The target was the BRCT domain of DNA ligase from Treponema pallidum.

Target sequence: ETVHPLQGKSFYFSGASRSMNHKHAQEKVRALGGDVASSVTAQLDYLVFYSQSTRYRTACALGIQIISEETLHKLIATAQSPLHTDAHV

Starting minibinder sequence: MSPSERLLEYLNDQVSEFIMNLDQIGLRLVERLEAAGMDPADVTRISIAISATLDALDRALKREARRIASQ

Modelled complex:
């Protein structure tokens, strides 16, 4: 039985962790079974882009998928949907 | 939230802010090297070295934060 729709997915959140939206997004990802990564490595699935950084450059060099905050919110919304699925991002 | 958990959250937030600030300083170095015409592959290597070093520092400081909060 799967109750963790983001199980096995890791997300690195660039930018300040002090943003309320930033912290809420991290909490939602964790609640859905996703991993909030503390570093950018080749095993990272997503970097959530907020601003330029050396971590962003590293993610680009490693071929890590870069997603916007909007895309992340759509992924979260899709993962939170009941068994009825609509077209999402 | 227990006092220990509250302290750990505070320390982790402070470490994260410190590391983010250092990243921005490192990014300015990388940008100056680009503007100076350094080979893009070398700029990338420097940026990756900065990023990896900051990840290691972040881990070390958060390890100390956990030790402090557990006392």
């Amino acid at each position: 039985e799967t109750v963790h729709p983001l199980q096995g997915k890791s997300f690195y959140f660039s930018g300040a962790s002090r943003s309320m939206n930033h912290k809420h997004a991290q909490e939602k990802v964790r609640a859905l079974g996703g991993d909030v990564a503390s570093s950018v490595t080749a095993q990272l699935d997503y970097l959530v882009f907020y601003s330029q950084s050396t971590r962003y450059r590293t993610a680009c060099a490693l071929g890590i998928q870069i997603i916007s905050e909007e895309t992340l919110h759509k992924l979260i919304a899709t993962a939170q949907s009941p068994l009825h699925t609509d077209a999402h991002v | 939230m227990s006092p220990s958990e509250r302290l750990l959250e505070y320390l982790n937030d402070q470490v994260s802010e410190f590391i983010m600030n250092l990243d921005q300083i490192g990014l300015r170095l990388v940008e100056r090297l680009e503007a100076a015409g350094m080979d893009p592959a070398d700029v990338t290597r420097i940026s990756i070295a900065i990023s990896a070093t900051l990840d290691a520092l972040d881990r070390a400081l958060k390890r100390e934060a956990r030790r402090i909060a557990s006392q």

All structures and outcomes were computed rather than measured, with binding judged by how a model rated each variant's interface.

The first mutant of the binder was Asp13Glu + Ile50Arg. Asp13, on helix 1, had formed a salt bridge with target Lys23, and Ile50, on helix 2, had rested against target Thr54. The mutant ranked far worse than the starting design, which remained the reference. It could not be placed reliably on the target. A long, charged arginine probably suited neither the snug site nor the nearby target Arg55, though the glutamate may have contributed.

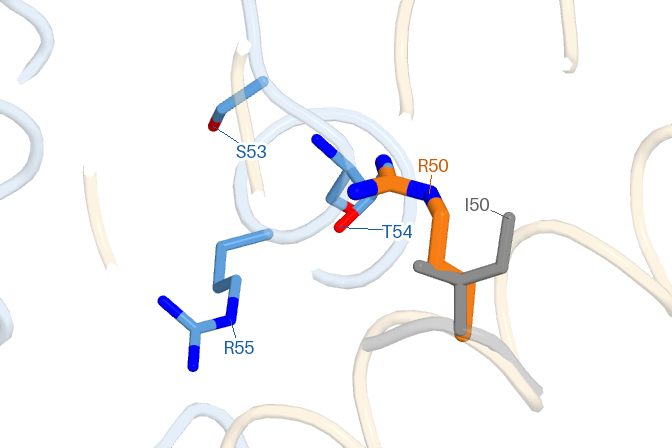
Ile50Arg overlaid on the reference pose near target Ser53, Thr54 and Arg55, with the old side chain gray, the new one orange and target residues blue. Dashes in these pictures mark polar contacts in a single prediction; the text counts only contacts that most of the models share.

In Ile48Leu + Leu54Gln, the isoleucine had packed against target Thr58, while the leucine had only grazed target Thr54 and Arg55. Predicted affinity decreased. Leu48 kept the packing and binder Gln54 gained a hydrogen bond to target Arg55, so the contacts did not explain the loss.

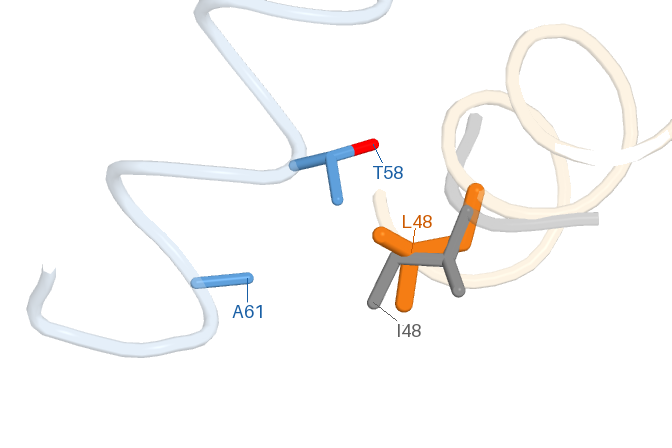
Ile48Leu beside target Thr58 and Ala61.

Ala41Gly + Thr44Glu + Ser47Ala altered lightly engaged positions on helix 2. Ala41 had no stable partner, Thr44 had brushed target Ala61, and Ser47 had skimmed target Thr54, Arg57 and Thr58. This mutant ranked better and became the reference. The new residues were no more engaged, and binder Val30 lost its packing against target Arg57. The contacts offered no explanation, although added negative charge may have suited this arginine-rich surface.

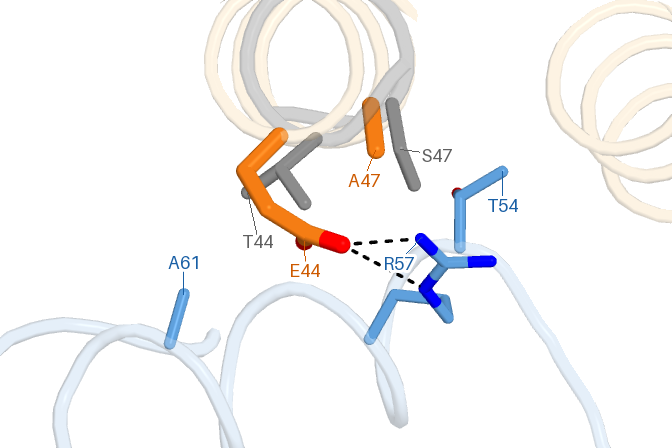
Ser47Ala and Thr44Glu with target Thr54, Arg57 and Ala61.

Next came Asp23Gly + Ala47Tyr. Asp23, on helix 1, had packed against target Ser53 and Thr54, hydrogen-bonded to that threonine's backbone and side chain, and paired with target Arg55. Ala47 had made only glancing contacts. The pair was predicted to diminish binding sharply, and no dependable pose emerged. Glycine could replace none of the carboxylate's interactions, and tyrosine may have been too bulky for its site.

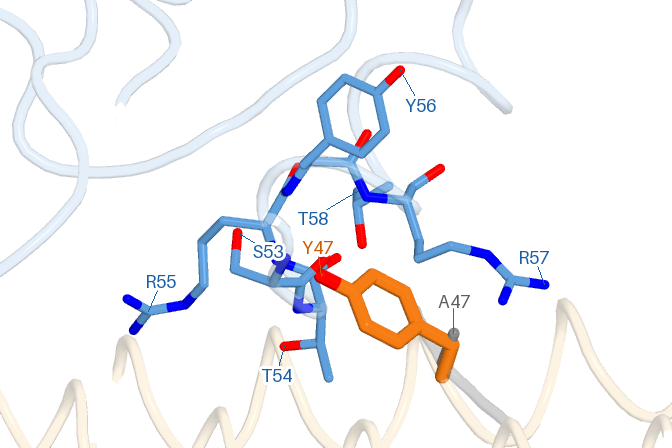
Ala47Tyr overlaid on the reference pose, with target residues Ser53 through Thr58.

Asn21Asp + Ala47Thr replaced an asparagine with no lasting target contact and the same alanine, at the edge of target Thr54, Arg57 and Thr58. Predicted affinity increased, and both substitutions were carried forward. Thr47 now packed against target Thr54, binder Ser51 settled against target Thr58, and binder Asp55 gained hydrogen bonds to target Tyr12 and the Val40 backbone. A small branched residue may have seated helix 2 better, but Asp21, though still without a partner, could have helped through its charge.

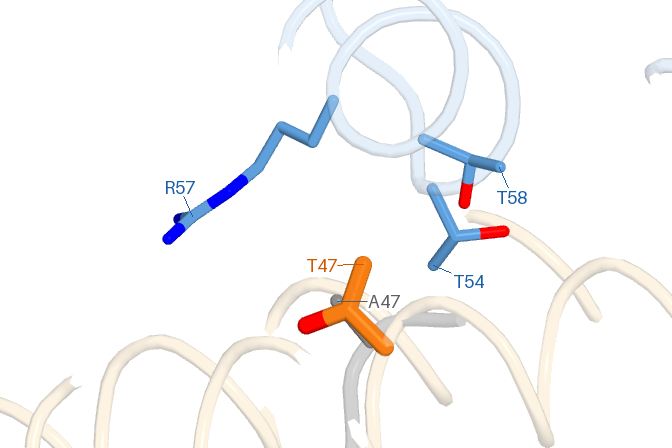
Ala47Thr among target Thr54, Arg57 and Thr58.

Met20Asp + Glu31Arg changed two helix 1 residues, of which the methionine had lain against target Gly15 and the glutamate had scarcely reached target Arg57. The combination was predicted to boost binding and became the reference. Asp20 kept the Gly15 contact, hydrogen-bonded to the backbone and side chain of target Ser17, and formed a salt bridge with target Arg55. Binder Asp21 now paired with target Arg18, and binder Asp23 added packing and a backbone hydrogen bond with Arg55. This polar network seemed the likelier source of the gain, since Arg31 put a positive charge beside target Arg57.

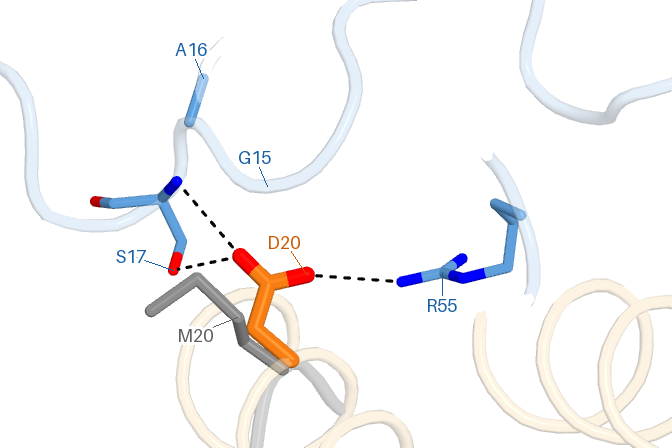
Met20Asp with target Gly15, Ala16, Ser17 and Arg55.

Asp13Lys + Asp23Ser exchanged the binder aspartates that had engaged target Lys23 and the Ser53 to Arg55 stretch, respectively. It ranked far worse, and its placement was uncertain. Lys13 would have faced a like charge, while serine lacked the charge and reach of aspartate, so either could have been responsible.

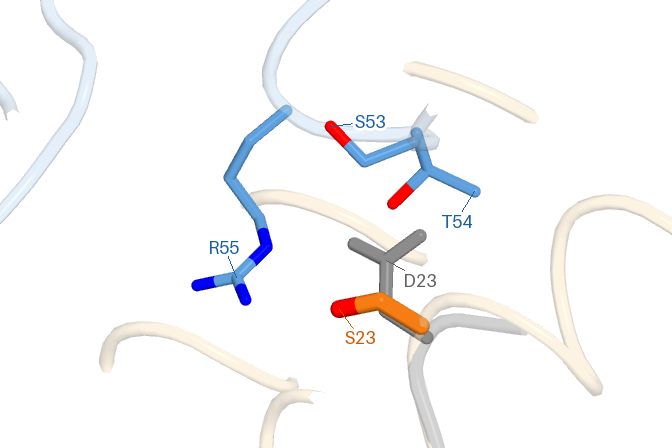
Asp23Ser overlaid on the reference pose beside target Ser53, Thr54 and Arg55.

With Asp23Glu + Arg31Tyr, the residues replaced were the aspartate bonded to target Thr54 and Arg55 and the arginine near target Arg57. Predicted affinity decreased steeply. Glu23 kept the Thr54 hydrogen bonds and the salt bridge, but lost the packing and backbone bond with Arg55, while Tyr31 only brushed target Gln52 and Arg57. Binder Asp20 lost its hold on target Gly15 and Arg55, as did Asp21 on target Arg18. One extra methylene may have pushed the whole acidic cluster out of register.

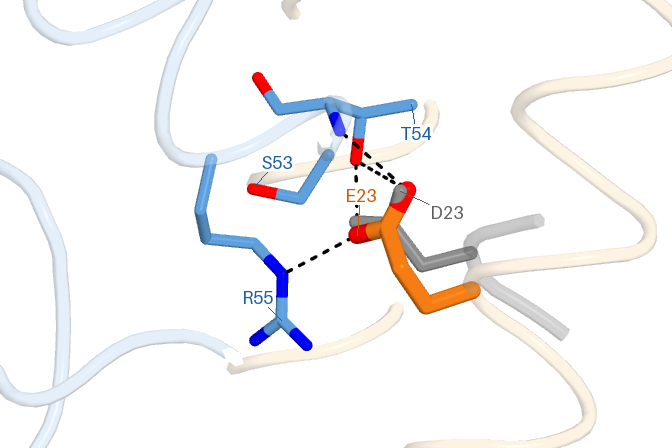
Asp23Glu against target Ser53, Thr54 and Arg55.

Arg31Glu + Ile50Thr restored the original glutamate near target Arg57 and replaced the isoleucine lying against target Thr54. Predicted affinity was essentially unchanged, and the reference was kept. Thr50 preserved the packing, and Glu31 removed the like-charge pairing without forming a salt bridge. Unless the two effects cancelled, Arg31 had mattered little, which pointed to Asp20 for the earlier gain.

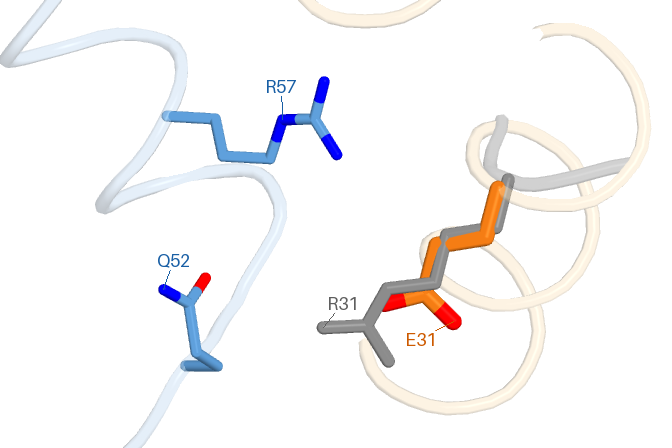
Arg31Glu near target Gln52 and Arg57.

In Asp20Ser + Ile50Arg + Leu54Asn, the aspartate had linked target Ser17 and Arg55, the isoleucine had met target Thr54, and the leucine had hardly touched the target. The mutant ranked far worse, with no convincing docked arrangement. Ile50Arg had now appeared in two such mutants, but removing the Asp20 charge was also a plausible cause.

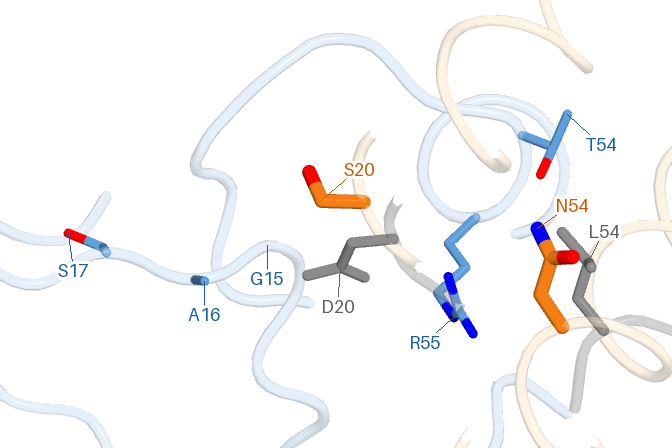
Asp20Ser and Leu54Asn with target Gly15, Ala16, Ser17, Thr54 and Arg55.

Asp20Tyr + Ser51Thr + Leu54His changed that bridging aspartate and peripheral leucine again, along with a serine that had nestled among target Thr54, Arg55 and Thr58 and hydrogen-bonded to the last. Together they were predicted to diminish binding greatly. Thr51 kept that bond and added one to the target Thr54 backbone, and His54 stayed marginal. Tyr20 lay against target Gly15 and Ala16 without bonding to Ser17 or Arg55, and binder Asp21 lost its salt bridge. Packing by a ring was apparently a poor exchange for those polar links.

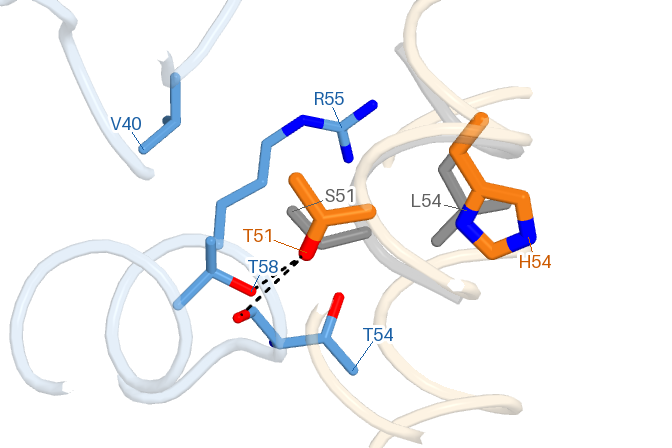
Ser51Thr and Leu54His with target Val40, Thr54, Arg55 and Thr58.

Asp23Asn + Arg31Ile + Arg59Phe followed. Asp23 had gripped target Ser53 through Arg55, Arg31 had sat near target Arg57, and Arg59 had grazed target Ser38 and Ser39. There was a large decrease in predicted affinity. Asn23 retained only a hydrogen bond to target Thr54 and packing against Arg55, Ile31 made little contact, and Phe59 made none that lasted. Binder Asp20 also loosened from target Gly15 and Ser17. Because asparagine is close to aspartate in size, this suggested a need for the carboxylate itself.

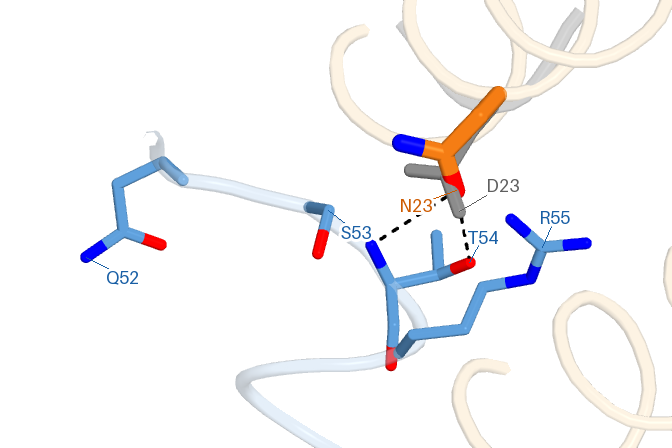
Asp23Asn beside target Gln52, Ser53, Thr54 and Arg55.

Asp20Thr + Ile48Ser replaced the aspartate spanning target Gly15, Ser17 and Arg55 and the isoleucine covering target Thr58. It ranked far worse than the reference. Thr20 only skimmed target Gly15 and Ala16, Ser48 hardly reached Thr58, and binder Asp21 and Asp23 gave up the contacts that had arrived with Asp20. Both helices lost contact, so both substitutions probably contributed.

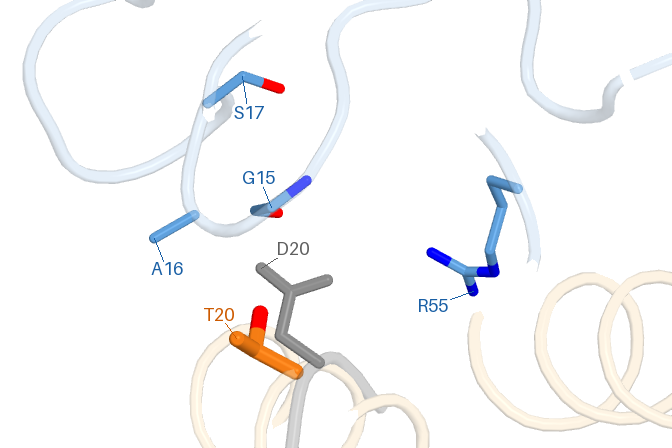
Asp20Thr near target Gly15, Ala16, Ser17 and Arg55.

In Glu17Gly + Gly26Lys, the glutamate had packed and formed a salt bridge with target Arg18, while the glycine had just touched target Thr54. Predicted affinity decreased greatly, and the model found no reliable pose. A new glycine could have destabilized helix 1 as well as removing the Arg18 contact, and lysine would have brought bulk and positive charge close to the target.

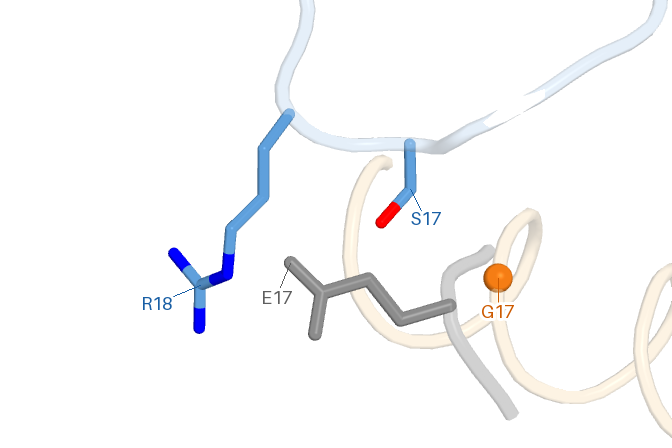
Glu17Gly with target Ser17 and Arg18.

Glu9Arg + Thr47Asp altered a glutamate paired with target Lys23 and a threonine that by then rested against target Thr54 and Arg57. This mutant ranked far worse. Yet Arg9 found a salt bridge with target Glu27, and Asp47 kept its packing while adding a salt bridge to target Arg57 and hydrogen bonds to Thr58. Elsewhere, binder Asp23 lost its bond to the target Arg55 backbone, and binder Leu27 came off target Thr54. The contacts did not clearly account for so large a drop, though the new pairings may have shifted the binder at the expense of its central interactions.

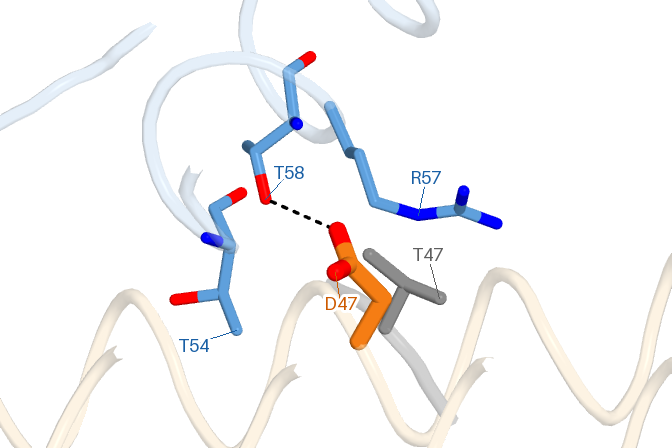
Thr47Asp among target Thr54, Arg57 and Thr58.

Glu17Ile + Thr47Val put hydrophobic residues where the glutamate had paired with target Arg18 and the threonine had met target Thr54 and Arg57. It ranked about level with the reference, which was retained. Ile17 packed against target Ser17 and Arg18, and Val47 kept the threonine's contacts, so packing may have sufficed at both sites. Binder Leu27 lost contact with target Arg57, and binder Asp23 again lost its bond to the target Arg55 backbone, suggesting that this bond alone was dispensable.

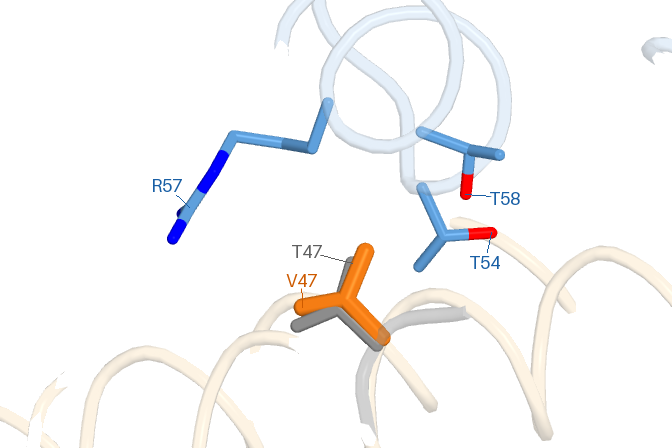
Thr47Val beside target Thr54, Arg57 and Thr58.

The best design overall was therefore Met20Asp + Asn21Asp + Glu31Arg + Ala41Gly + Thr44Glu + Ser47Thr. It ranked far better than the starting design, and its interface was predicted with confidence.

Final sequence: MSPSERLLEYLNDQVSEFIDDLDQIGLRLVRRLEAAGMDPGDVERITIAISATLDALDRALKREARRIASQ

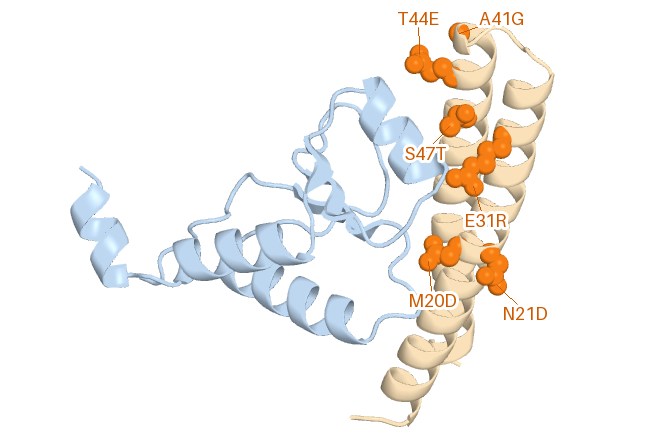
The whole final complex, with the target pale blue, the binder pale orange and side chains that differ from the start as orange spheres.

Taken together, the predictions favored an acidic binder face with precisely placed short carboxylates. Binder Asp23 bonded to target Thr54 and Arg55, and binder Asp20 joined that same arginine to the loop at target Ser17. Every mutant that replaced either aspartate ranked far worse, even with glutamate or asparagine at position 23, although each carried other substitutions too. Binder Asp55, never varied, reached target Arg55, Tyr12 and Val40 from helix 2. Around this center, binder Glu9 and Asp13 met target Lys23, Glu17 and Asp21 met target Arg18, and Glu34 met target Arg57.

Along target Thr54, Arg57 and Thr58, the predictions favored small or aliphatic binder side chains: Leu27, threonine or valine at 47, isoleucine at 48, isoleucine or threonine at 50, and Ser51 with its hydrogen bond. Binder position 31 accepted either charge, and position 17 tolerated isoleucine. On the evidence of combined substitutions, the things to avoid were new positive charges at binder positions 9, 13, 26 and 50, tyrosine or aspartate at 47, polar replacements for Leu54, and extra contacts gained at the cost of the aspartate network around target Arg55.